Researcher: An arginine on one strand of the target sits among aspartates and tyrosines of our starting design, an 87-residue minibinder. The target is a bacterial VOC domain-containing protein.

Target sequence: MLHHLEVYVSNLARSKDFWGWLLEGELGYTRYQEWASGVSWKQNGTYLVFVQAEVRFLDIPYHRCRVGLNHLAFYARDREHVEKLREEAARRGISLLYQERHPHAGGEGHYALFFEDPDRIKVEIVAP

Starting binder: MEIIEKKFKSVKEAMIYLMGYAAGITDANPDDIVKDEQGEYMLRKHDKETGIWYDLDFEPEKDGWDAKLYIYKNLEQTLEKFKVKKA

Modeller: Every structure here is computed, and every effect on binding is judged from those models rather than measured.

Researcher: For the first trial, tell me what D to F at position 36 of the binder does to affinity for the target.

Modeller: It lowers predicted affinity. Binder D36, on the first strand, hydrogen-bonds to target Y98 and forms a salt bridge with target K122. Phenylalanine can do neither and finds no lasting partner, which probably explains the drop. The starting design remains the running best.

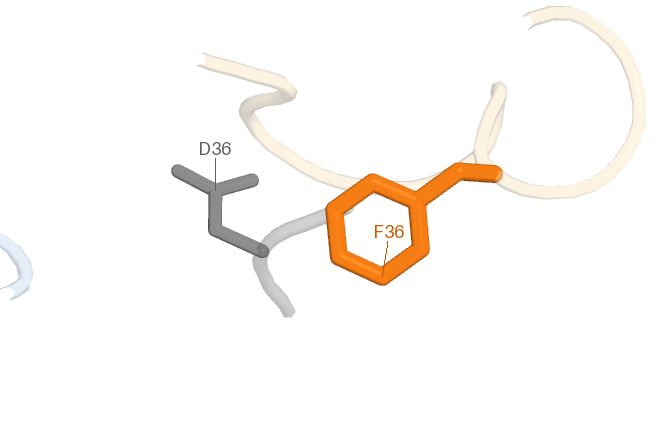
D to F at position 36, with the old binder laid onto the new pose, the old side chain gray and the new one orange; target residues, blue in close-ups, are too distant to draw here. Dashes in these pictures mark polar contacts in a single prediction; the description keeps to bonds found in a majority of the models.

Researcher: After M to L at position 42, is the binder better or worse than the running best?

Modeller: Far worse, as predicted. Binder M42, on the second strand, lies against target H63, R64 and C65. With leucine, the complex cannot be placed reliably. Its shorter, branched shape may fit this loop poorly, but that is only an inference.

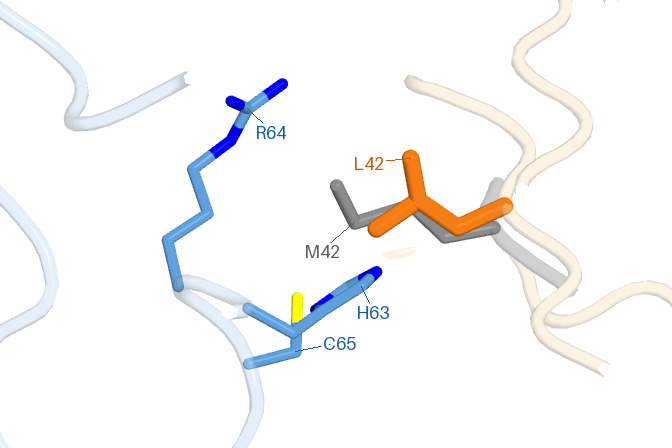
M to L at position 42, with target H63, R64 and C65.

Researcher: What verdict would you give Y to D at position 72?

Modeller: Unfavourable; modelled binding goes down. Binder Y72, on the fourth strand, rests against target P61 and R120 and hydrogen-bonds to that arginine. Aspartate might seem a natural partner for arginine, but no dependable pose emerges. Losing the ring's nonpolar surface is a plausible cause.

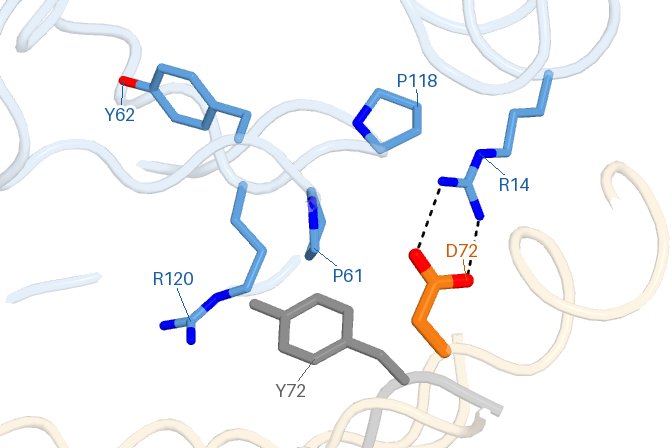
Y to D at position 72, with target P61, Y62, P118 and R120.

Researcher: Is complex formation favoured or disfavoured by R to K at position 44?

Modeller: Strongly disfavoured in the prediction. Binder R44, on the second strand, hydrogen-bonds to the backbone of target P61 and Y62 and leans on target H63. Lysine keeps the charge but leaves the pose uncertain, suggesting that the loop needs arginine's broad spread of hydrogen-bond donors.

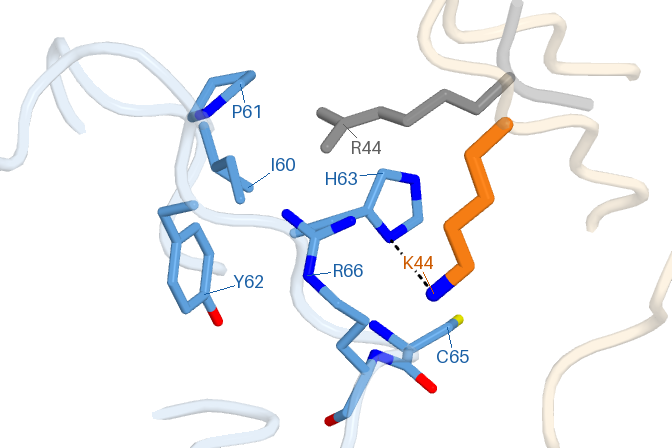
R to K at position 44, with target P61, Y62 and H63.

Researcher: Tell me what E to M at position 40 does to affinity.

Modeller: It raises predicted affinity greatly. Binder E40, on the second strand, forms a salt bridge with target R64 and lies against target Y98. Methionine gives up the bridge and keeps the tyrosine contact, while binder D36 also settles against that ring and binder M1 moves from target R120 to L58 and P61. A flexible, nonpolar side chain probably suits the aromatic surface better than a carboxylate, which is costly to shield from water. This becomes the running best.

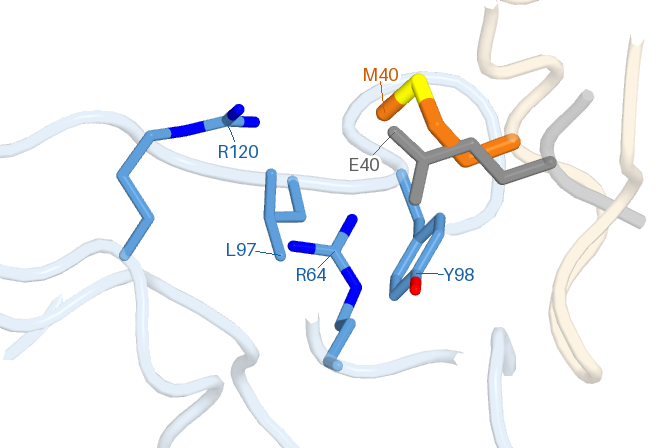
E to M at position 40, with target R64, L97, Y98 and R120.

Researcher: Does M to Y at position 42 make a better or worse binder than that?

Modeller: Neither; it is expected to bind about the same. In the running best, binder M42 touches target H63 and R64. Tyrosine keeps both and adds target C65, so there seems to be room for a ring. The edit is not carried forward.

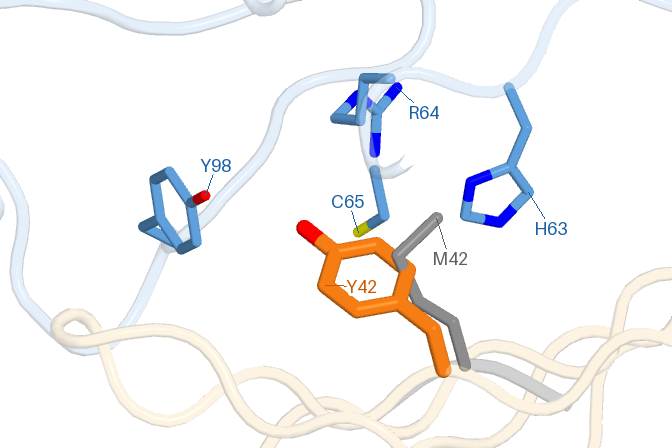
M to Y at position 42, with target H63, R64, C65 and Y98.

Researcher: What is your verdict on W to N at position 53?

Modeller: Unfavourable; computed binding falls. Binder W53, on the third strand, covers target I60 and P61 and hydrogen-bonds to the backbone of target D59. Asparagine retains only the proline contact, and the pose shifts. The indole apparently matters because it offers a wide surface and a donor together.

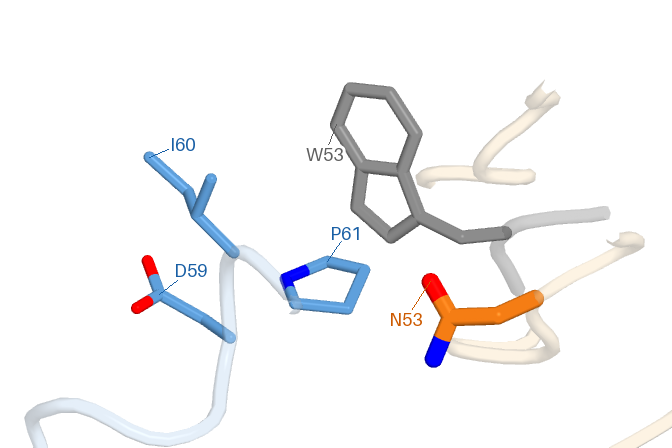
W to N at position 53, with target D59, I60 and P61.

Researcher: Does E to A at position 59 favour or disfavour the complex?

Modeller: It disfavours the modelled complex. Binder E59, on the third strand, hydrogen-bonds to the backbone of target Y98. Alanine has no side-chain acceptor and makes no stable contact. With no other contacts changing, that bond is the likeliest explanation.

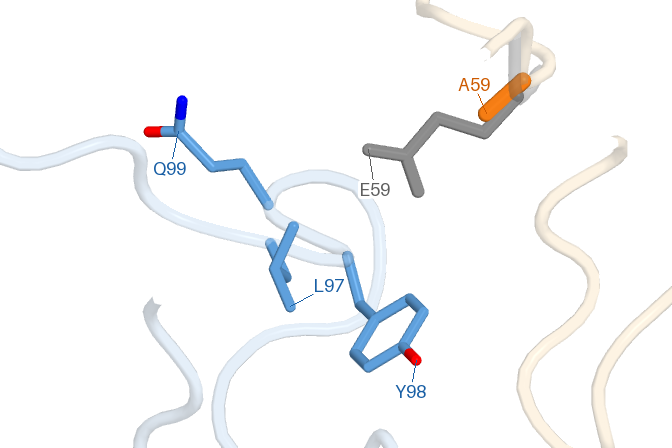
E to A at position 59, with target L97, Y98 and Q99.

Researcher: What does K to V at position 68 do to affinity?

Modeller: It lowers expected affinity. Binder K68, on the fourth strand, only grazes target S95 and L96, and the shorter valine loses even that. Binder N74 and Q77 also lose packing against target L58 and D59, respectively. Such light contact at the edited position explains the result only weakly.

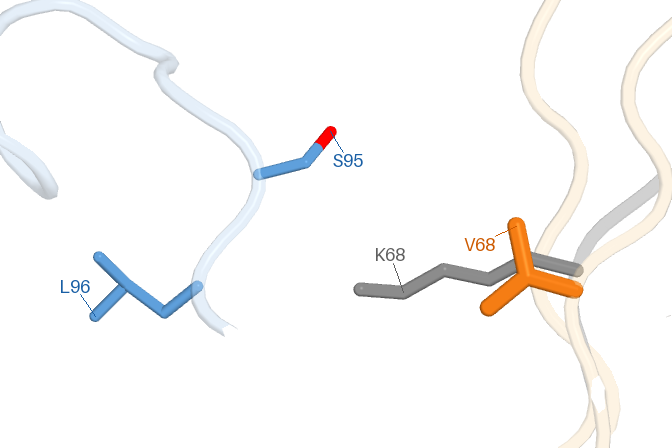
K to V at position 68, with target S95 and L96.

Researcher: Is the binder better or worse after D to Y at position 36?

Modeller: It is predicted to bind worse. In the running best, binder D36 forms salt bridges with target R64 and K122, and both touches and hydrogen-bonds to target Y98. Tyrosine trades all this for contact with target C65, and the binder moves. Together with the phenylalanine trial, this suggests that a small acid suits the basic patch better than a ring.

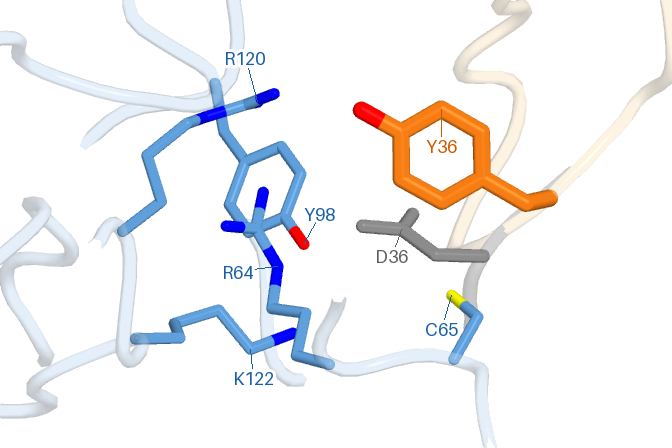
D to Y at position 36, with target R64, C65, Y98 and K122.

Researcher: What verdict does E to Q at position 2 get?

Modeller: Neutral; predicted binding is flat. This binder loop position has no persistent target contact with either side chain, so its charge probably matters little. The edit is not kept.

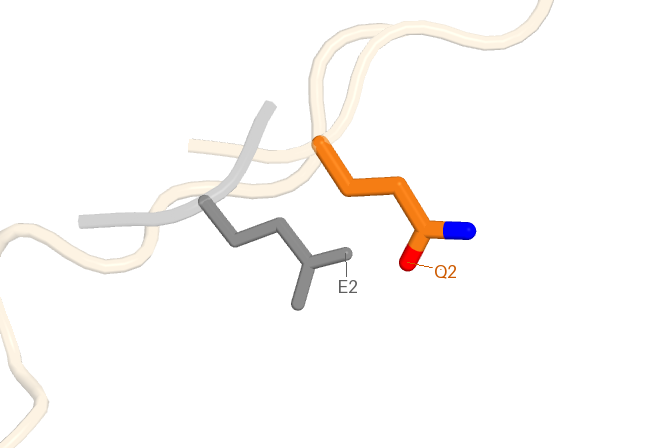
E to Q at position 2, with the old binder laid onto the new pose and no target residue near enough to draw.

Researcher: Is complex formation favoured or disfavoured by N to W at position 74?

Modeller: Neither; it is essentially unaffected in the model. Binder N74, in a loop, touches target L58 and hydrogen-bonds to its backbone. Tryptophan loses the bond but lies against target S10 as well as L58. The added surface may just offset the loss, and the running best stands.

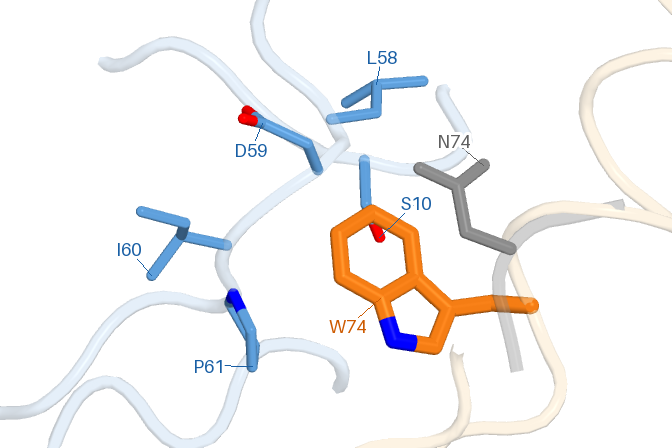
N to W at position 74, with target S10, L58 and D59.

Researcher: Tell me how E to L at position 59 affects affinity.

Modeller: It lowers computed affinity. Leucine nestles against target Y98 and R101 but cannot make the glutamate's hydrogen bond to the target Y98 backbone. Alanine also lost that bond, so the polar link seems worth more here than nonpolar contact.

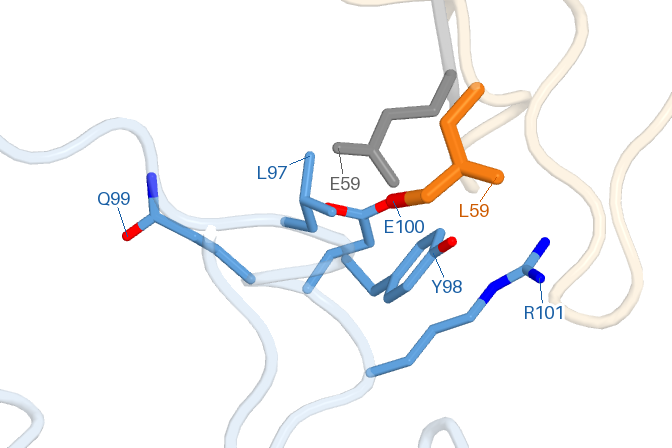
E to L at position 59, with target Y98, Q99, E100 and R101.

Researcher: With E to K at position 80, is binding better or worse than in the running best?

Modeller: About the same, by prediction. Neither side chain at this position on the binder's fifth strand holds a target contact, which probably explains why even a charge reversal is tolerated. The edit is left behind.

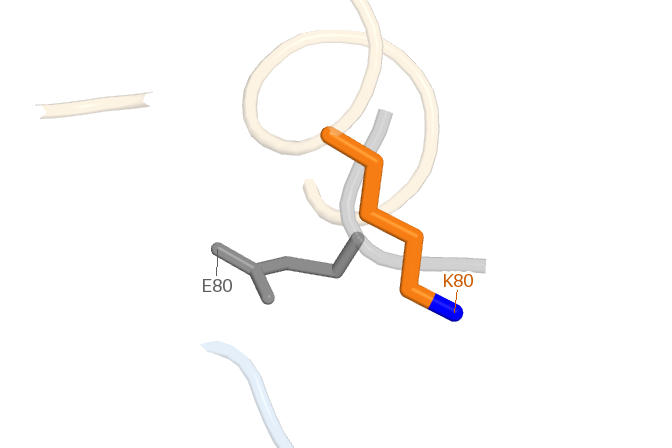
E to K at position 80, with the old binder laid onto the new pose and no target residue within drawing range.

Researcher: How would you judge K to M at position 68?

Modeller: Very unfavourable; modelled binding drops sharply. Binder K68 merely brushes target S95 and L96, yet methionine leaves no trustworthy pose. Both valine and methionine remove the charged amine, so it may matter, but the contacts do not explain a loss this large.

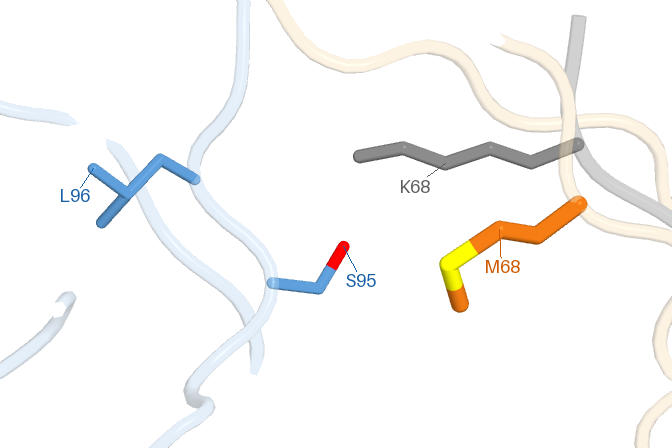
K to M at position 68, with the variant laid onto the earlier design's pose beside target S95 and L96.

Researcher: Does Q to M at position 77 favour or disfavour complex formation?

Modeller: It strongly favours it in the prediction. Binder Q77, on the fifth strand, touches target V55 and D59, whereas methionine lies against target R120. Elsewhere, binder M40, M42 and E59 gain packing with target L97, C65 and Y98, respectively, although binder D36 loses its bridge to target R64 and binder M1 leaves target L58 and P61. Methionine may suit the arginine's hydrocarbon stem and help the sheet seat more closely. It joins M40 in the running best.

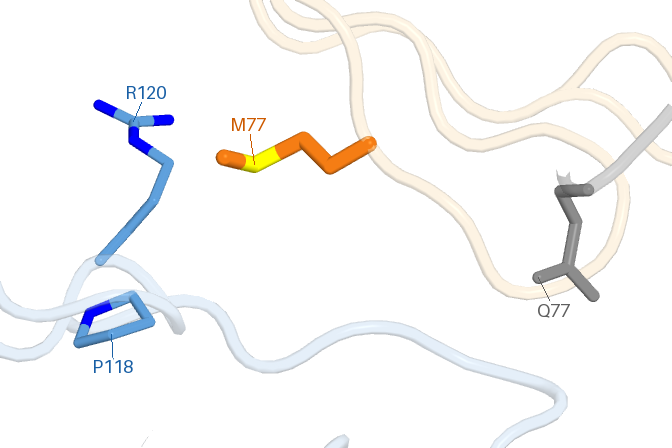
Q to M at position 77, with the old binder laid onto the new pose beside target P118 and R120.

Researcher: On this background, tell me what R to K at position 44 does to affinity.

Modeller: It lowers predicted affinity greatly. Lysine still touches target H63, but loses the arginine's packing against target P61 and its hydrogen bonds to the backbone of target P61 and Y62. Binder M77 also comes away from target R120. Again, positive charge alone appears insufficient, and arginine stays.

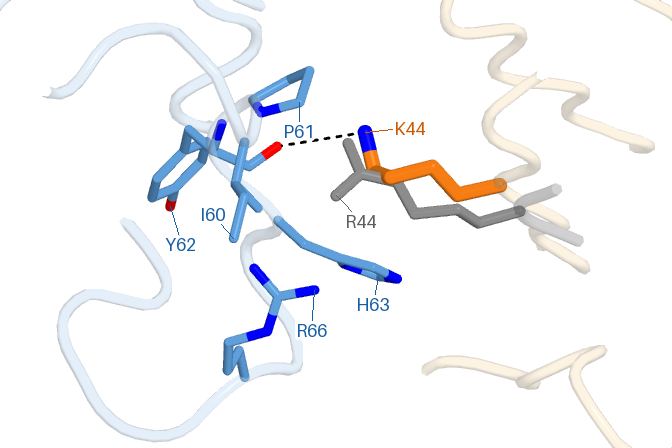
R to K at position 44, with target I60, P61, Y62, H63 and R66.

Researcher: Is the binder better or worse after Y to L at position 72?

Modeller: Neither; expected binding is about the same. In the running best, binder Y72 touches only target P61, and leucine does likewise. Nonpolar surface may be enough here, which fits the loss with aspartate, though that trial used an earlier background. Tyrosine is retained.

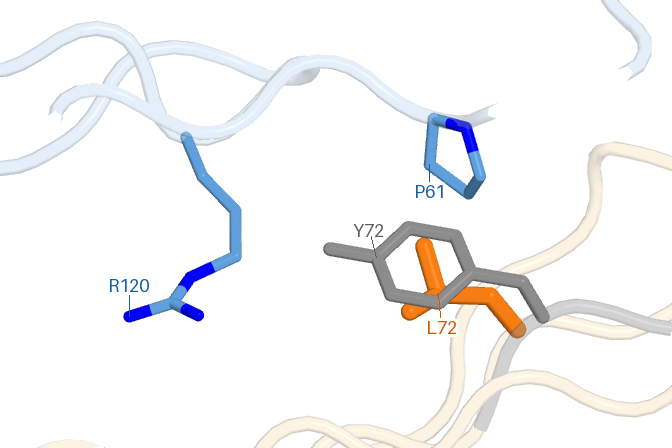
Y to L at position 72, with target P61 and R120.

Researcher: Which design is best overall?

Modeller: The one carrying E to M at position 40 and Q to M at position 77. It is predicted to bind far better than the start, with a confidently modelled interface.

Final binder: MEIIEKKFKSVKEAMIYLMGYAAGITDANPDDIVKDEQGMYMLRKHDKETGIWYDLDFEPEKDGWDAKLYIYKNLEMTLEKFKVKKA

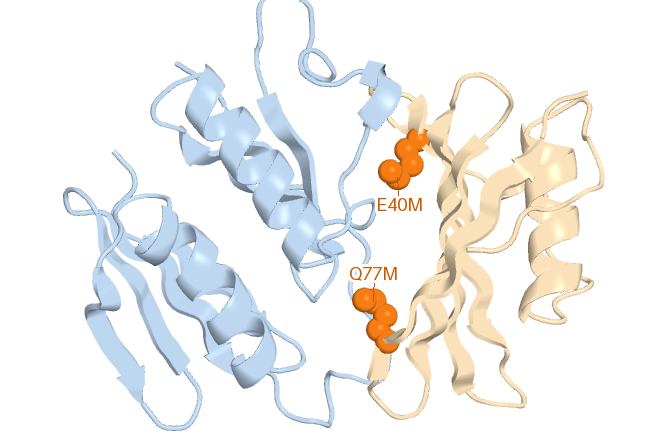
The whole final complex, with the target pale blue, the binder pale orange and the side chains that differ from the start as orange spheres.

Researcher: What does this target want from a binder?

Modeller: The predictions favour a sheet that combines flexible nonpolar side chains with precise polar anchors. Methionine suits binder position 40, against target L97 and Y98, and position 77, against target R120. The anchors are binder R44 and W53, which hydrogen-bond to the backbone of the target loop from D59 to Y62, and binder D36 and E59, which hydrogen-bond to target Y98. Binder D55, D57 and Y70 also meet target R120, though no trial tests them. Binder position 42 accepts methionine or tyrosine, position 72 accepts tyrosine or leucine, and position 68 prefers lysine, which reaches the backbone of target L96 in the final model.

In the binder, the predictions argue against aromatic rings at 36, leucine at 42, lysine at 44, asparagine at 53, nonpolar replacements at 59 or 68, and aspartate at 72. The edits tried at 2, 74 and 80 make little difference. Overall, they favour adding nonpolar contact around target Y98 and R120 only where the polar anchors stay intact.